A binder for this site on a bacterial PH domain-containing protein has to satisfy two kinds of chemistry at once. The target's helices present a broad hydrophobic face that calls for close-fitting nonpolar side chains, while the neighbouring strands offer arginines and backbone groups that need polar partners. All structures and binding outcomes here are computed predictions, with no assay behind them.

The target sequence is: MKCYGIMPERKLWVKIGIIIFGIYTIYNSAVNNNFFYLPFGIIMILVTFSERKHIISQEGVDIIYTICGFQFHNIWNWSEINTIHIDSISSKPNVELHIGKDITARRFILSKNDVDKALTITSKMNSKIYIAELKKRV

The starting design, a 69-residue minibinder, is: PSEVQRLAIREFLLFLKYYFGGPDEYIEGESEHYSYDEAQEIADALFFKHFFKFIKLINKQNAIRKAHQ

The two are predicted to dock like this:
């Protein structure tokens, strides 16, 4: 059983801006014979085609990066996770889960129905995880 | 690599850091009170900040090289 996070789209103008400056960097490198910066321009363009996925499963809490067809996993095992804070306010009608490992945390947006699934998986895989509502100042 | 090149690499790595990791992950005590959208806006401002610093460093190095011609 897997829960997929809702990924807000990155604004298109952000991606276009980075691509334009990536092209500028490549052009500038070629015109000035300063090829040290050429790979950086290429990387700028490539990162705008990257994708992210948020997954909560029996294996753990995962962020998958897809870059040019290659997938990179950054999974947190349930044994590493200490806390889950629930924010029902900031992303209405959806819910944010703030999943904590030591001093680092992850923000995942889930539908209301998927929150119940995610918390069921959490309780099943590690009942020691502290679950509470996040205190918000606004 | 020259000092300008070292600074440019650092600014580029900070751009990548905030582009990929900005709203998804945080250190406790820094931004836990921000929503995902608020964290995304902050991350966007930060990666563009370092992105423009990187561009300025390229231009600085080209100006230095041109002055030595």

The binder lays two helices across the hydrophobic face, and a short strand between them pairs with the target's sheet. Each step edits the running best, which at first is the starting design.

Step 1 is P23D, and predicted binding strength for the variant seems level with the running best. The proline, in the loop after the binder's first helix, makes a backbone hydrogen bond to target Arg107. Aspartate instead forms a salt bridge with target Arg52, while binder Ser31 and Tyr36 each lose a hydrogen bond to these arginines. The changes plausibly cancel, and Pro23 stays.

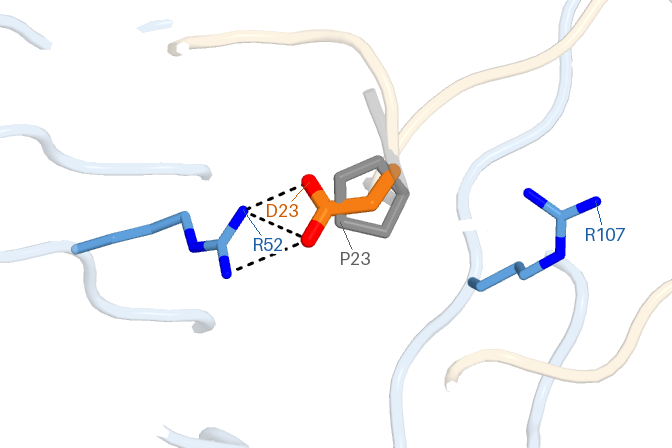
P23D is shown with the old side chain in gray, the new one in orange, and target Arg52 and Arg107 in blue. The close-ups each come from a single predicted structure, whose polar contacts are dashed; the discussion ignores those that don't recur across predictions.

In step 2, F20L is predicted to yield a tighter binder. Near the end of the first helix, phenylalanine lies against target Val47, Ser50 and Tyr65. Leucine keeps only Val47, but binder Phe15 now reaches target Met44, and binder Leu16 meets target Ile43 and Val47. The smaller side chain may let this helix settle better, although the second helix sheds some contacts. Leu20 is carried forward.

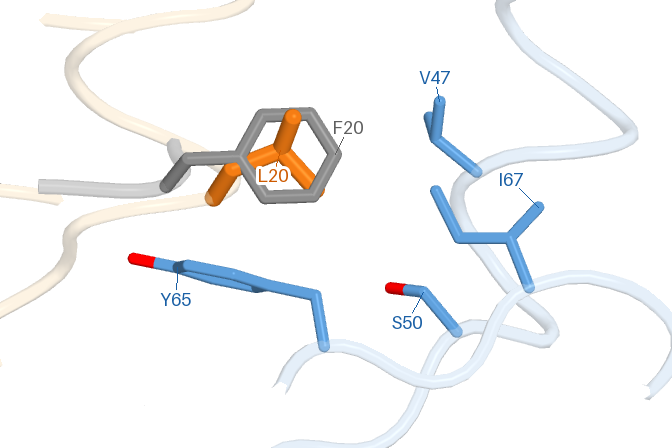
F20L is shown with target Val47, Ser50, Tyr65 and Ile67.

According to the structural model, Y19Q in step 3 leaves binding unaffected. The first-helix tyrosine rests against target Arg10, Ile18, Val47 and Thr48. Glutamine covers less but retains Ile18, Val47 and the backbone hydrogen bond to Arg10, which may be enough. Tyr19 remains.

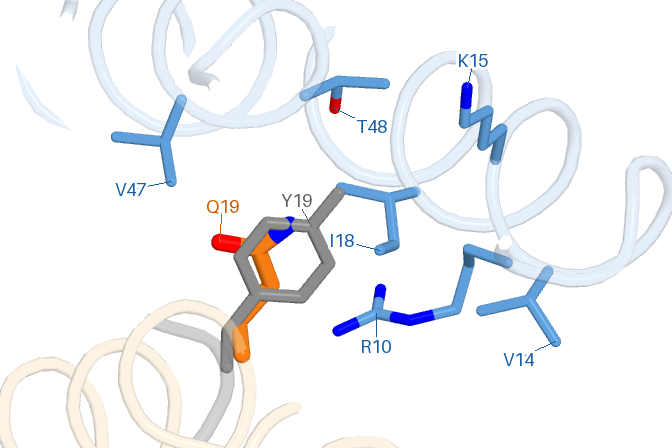
Y19Q is shown among target residues including Arg10, Ile18, Val47 and Thr48.

Step 4 brings N62R, probably an equally good binder by prediction. In the second helix, asparagine hydrogen-bonds to target Asn28 and Asn34 and touches Asn32. Arginine keeps only the Asn32 contact, suggesting that those bonds add little net benefit, as is common where water competes. The edit is not kept.

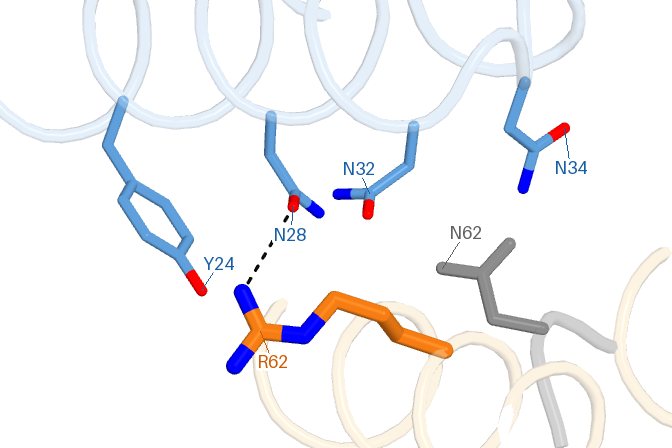
N62R is shown with target Tyr24, Asn28, Asn32 and Asn34.

The Y34K variant of step 5 is expected to bind about as well as the running best. This loop tyrosine only grazes target Glu96, His98, Arg107 and Lys136. Lysine hydrogen-bonds to Arg107 through its backbone, so neither side chain appears to contribute much. Tyr34 stays.

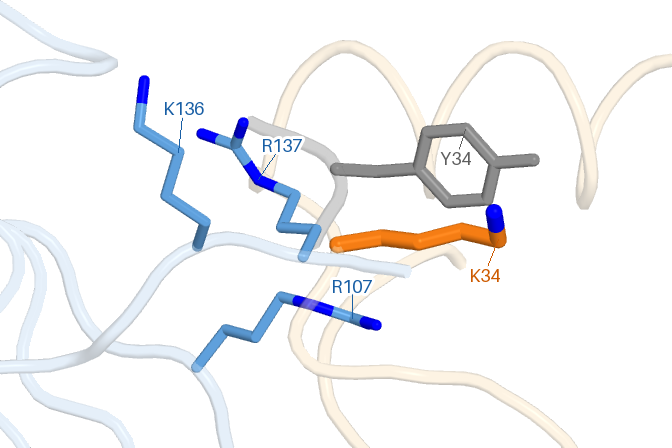
Y34K is shown beside target Arg107, Lys136 and Arg137.

Step 6 combines G21Y and R65N, which per the model probably leave recognition intact. At the end of the first helix, tyrosine leans on target Tyr65, which glycine hardly reaches. In the second helix, the shorter asparagine gives up arginine's hydrogen bonds to target Asn34 and the Asn33 backbone. A gain may offset a loss, or both may be minor. Neither edit is retained.

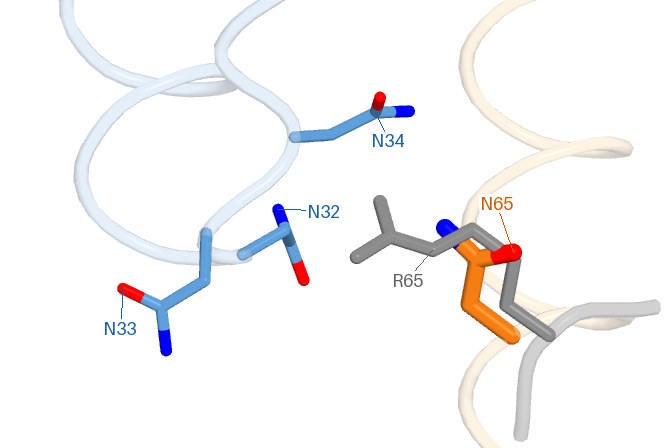
R65N is shown with target Asn32, Asn33 and Asn34.

For S31W, in step 7, computed binding strength seems level with the running best. The loop serine hydrogen-bonds to target Arg107 through both backbone and hydroxyl. Tryptophan preserves only the backbone bond, so the hydroxyl looks dispensable. The running best is unchanged.

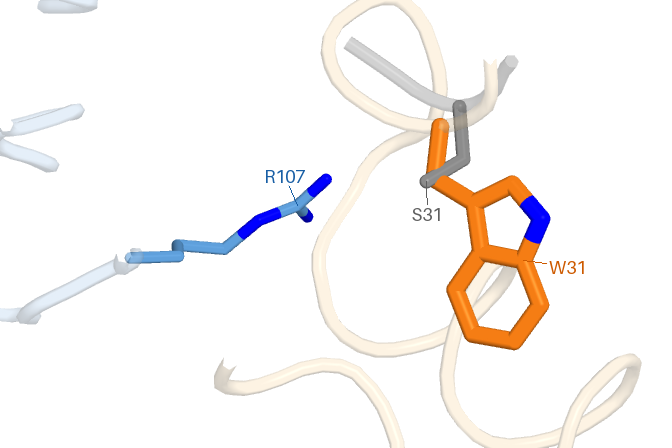
S31W is shown next to target Arg107.

F12W, applied in step 8, yields a binder predicted to match the running best. Either ring at this first-helix position sits against target Phe40, Ile43 and Met44. The patch apparently accommodates the larger indole without rewarding it, and Phe12 stays.

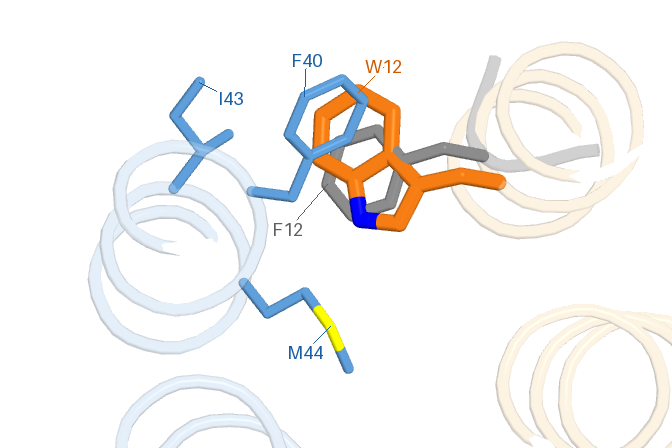
F12W is shown with target Phe40, Ile43 and Met44.

Step 9 is S31F, which according to the structural model increases binding. Phenylalanine loses serine's side-chain hydrogen bond to target Arg107 and keeps the backbone one. Elsewhere, the backbone of binder Leu20 bonds to target Arg52 and binder Glu25 meets target Thr104, while some other contacts lapse. Tryptophan produces these same gains without benefit, so the contacts do not explain the difference. Phe31 joins Leu20 in the running best.

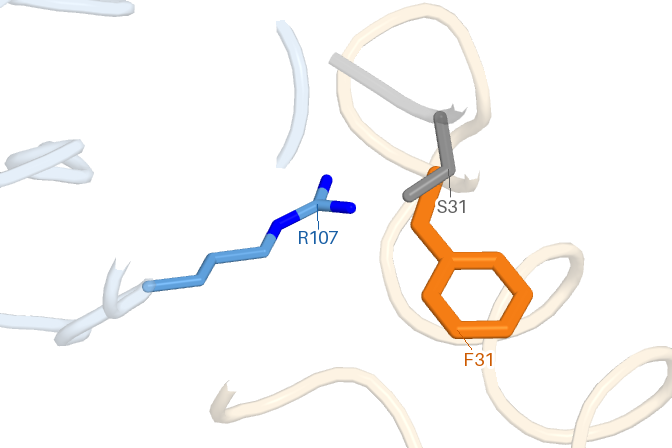
S31F is shown next to target Arg107.

Step 10 pairs F47I with F51L, and versus the running best the modelled variant is probably the stronger binder. Both positions lie on the second helix. Binder residue 47 lets go of target Val14 but holds Ile18, while residue 51 keeps target Phe21 and Met44 and adds Ile18. Binder Gln40 comes against target Arg10 as binder Asp44 loses its salt bridge there. Smaller aliphatic side chains may fit this face better than rings, though neither edit can be credited alone. Both are carried forward.

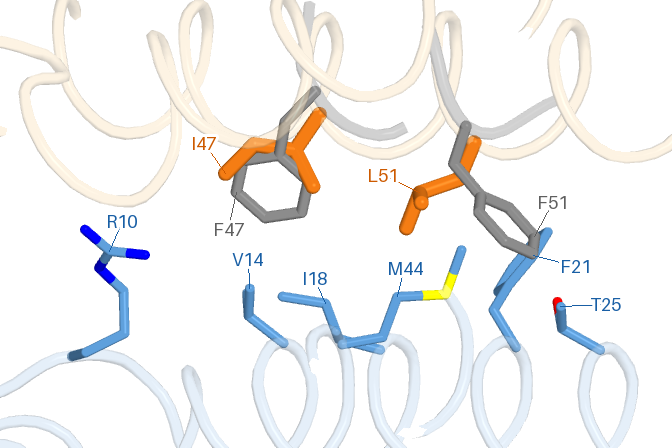
F47I and F51L are shown among target residues including Val14, Ile18, Phe21 and Met44.

In step 11, the E28L variant is expected to bind about as well as the running best. Just past the binder's strand, glutamate touches target Ile103 and shares a backbone-to-backbone hydrogen bond with it. Leucine does both too, so the charge seems unnecessary. Glu28 remains.

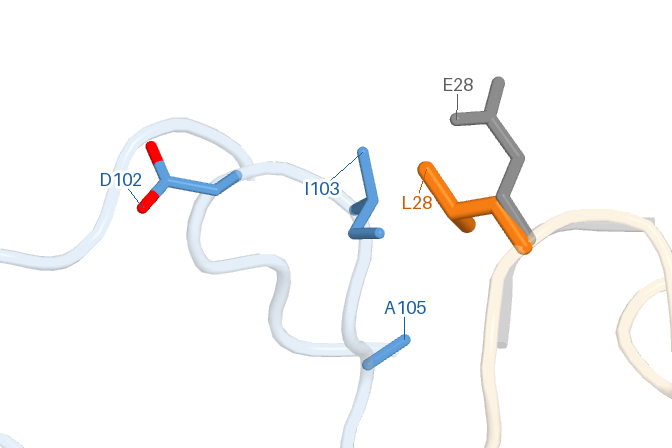
E28L is shown with target Asp102, Ile103 and Ala105.

Per the model, R65Q in step 12 probably leaves recognition intact. Glutamine merely brushes target Asn32 and Asn34, forfeiting arginine's hydrogen bonds to Asn33 and Asn34. Together with step 6, this suggests that the far end of the second helix bears little load. Arg65 stays.

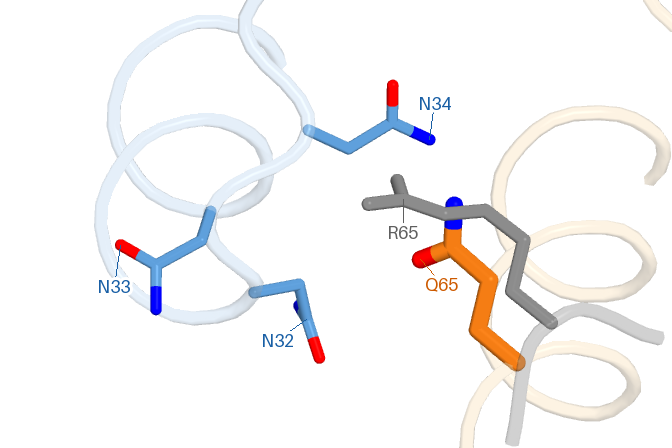
R65Q is shown with target Asn32, Asn33 and Asn34.

Step 13 makes E28I and H33E, and predicted binding strength seems level with the running best. Isoleucine maintains the backbone bond and contact with target Ile103 and also touches Thr104. Binder loop residue 33 only skims target Lys136, whether histidine or glutamate, so the new charge finds no salt bridge. Neither edit is kept.

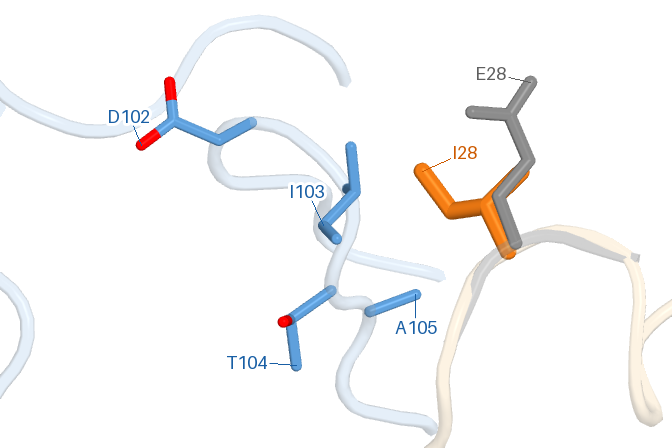
E28I is shown with target Asp102, Ile103, Thr104 and Ala105.

In step 14, I27V yields a binder computed to be equivalent to the running best. This strand residue has only glancing contact with target Ile103, and as valine with Thr104 too, so removing a methyl group presumably costs little. Ile27 stays.

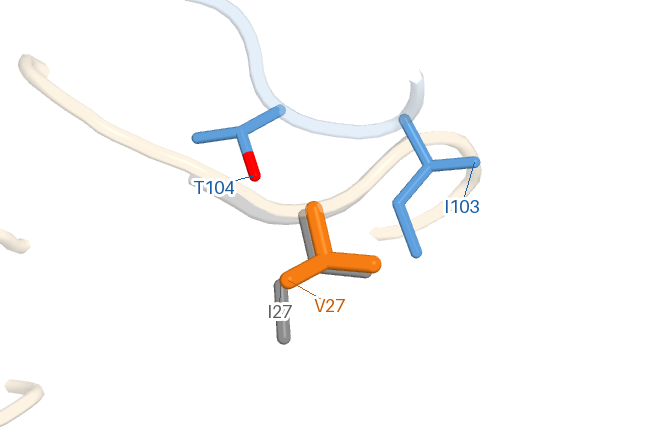
I27V is shown beside target Ile103 and Thr104.

According to the structural model, D24L in step 15 leaves binding unaffected. The aspartate, just before the binder's strand, forms a salt bridge with target Arg52 and a hydrogen bond to His54. Leucine loses these, lies against target Met7 and His54, and preserves the backbone pairing with Arg107. Nonpolar contact may compensate for the polar losses. Asp24 remains.

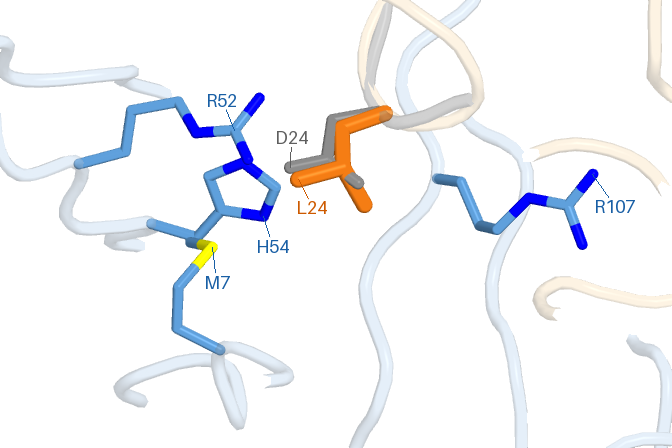
D24L is shown with target Met7, Arg52, His54 and Arg107.

Step 16 is E28P, and versus the running best the modelled variant is probably the weaker binder. Proline still touches target Ile103, but the backbone hydrogen bond disappears. Proline has no amide hydrogen to donate and restricts the chain's geometry. Since leucine and isoleucine keep the bond and are tolerated, disrupted pairing is the likely cause. The edit is dropped.

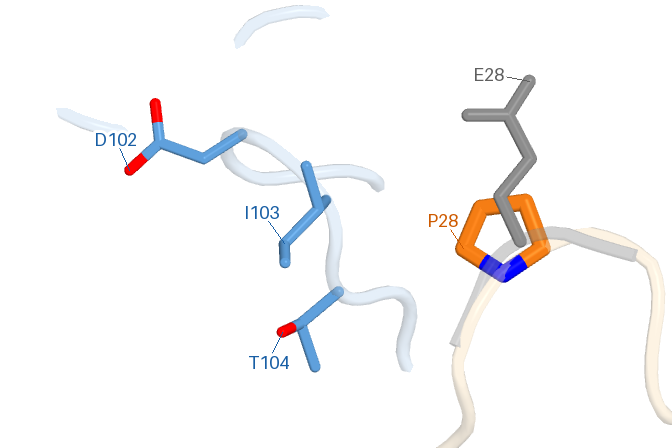
E28P is shown with target Asp102, Ile103 and Thr104.

In step 17, the variant with E28M and Y36N is expected to bind less avidly than the running best. Methionine retains the backbone bond to target Ile103 and adds contact with Ala105. At the start of the binder's second helix, tyrosine spans target Pro8, Arg107 and Ile109, whereas asparagine no longer reaches Pro8. Given the tolerance of binder position 28 for leucine and isoleucine, the missing ring is the likelier cause, but no variant isolates it. Neither edit is kept.

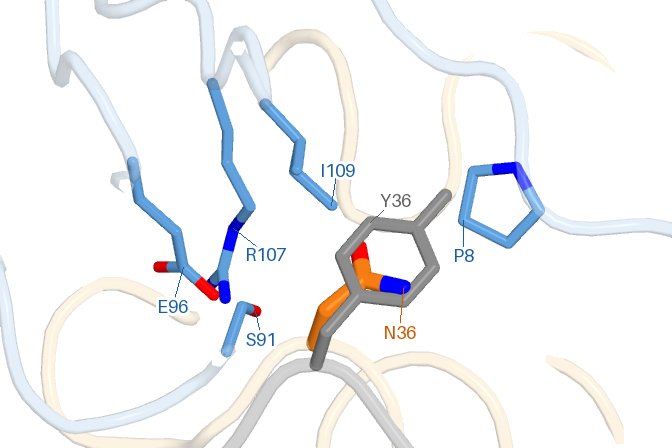
Y36N is shown with target Pro8, Ser91, Glu96, Arg107 and Ile109.

The best design overall comes from step 10, carries F20L, S31F, F47I and F51L, and is predicted to bind far better than the start.

Its sequence is: PSEVQRLAIREFLLFLKYYLGGPDEYIEGEFEHYSYDEAQEIADALIFKHLFKFIKLINKQNAIRKAHQ

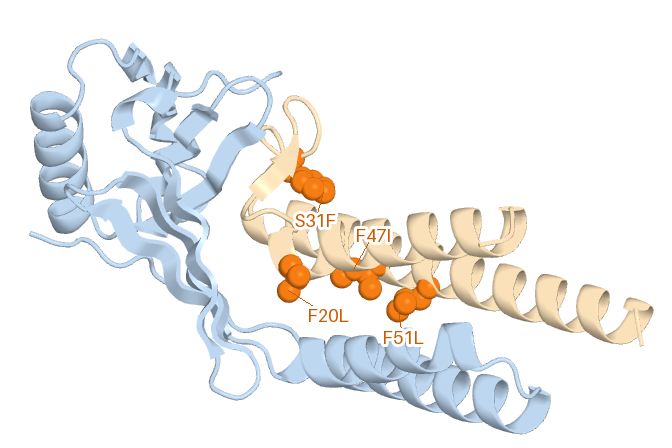
The whole final complex is shown with the target in pale blue, the binder in pale orange, and side chains that differ from the start as orange spheres.

Against this target, the predictions favor a continuous, well-fitted hydrophobic surface. Binder Phe12, Phe15, Tyr19 and Leu20 cover the target's helical face from Phe40 to Thr48, while binder Ile47, Phe48, Leu51 and Phe54 cover the area around target Ile18, Phe21 and Met44. Extra bulk is not reliably useful: leucine is preferred to phenylalanine at binder position 20, as is the isoleucine and leucine pair at 47 and 51, and tryptophan adds nothing at 12. In the binder's loop, phenylalanine is favored at 31, for reasons that remain unclear.

Along the sheet, the predictions favor intact backbone pairing of binder residues 24, 26 and 28 with target Arg107, Ala105 and Ile103. Positions 24 and 28 accept acidic or aliphatic side chains, and binder positions 34, 62 and 65 tolerate the polar replacements tried. Proline at 28 is best avoided, and so, with less certainty, is exchanging the ring of binder Tyr36 for a small polar side chain.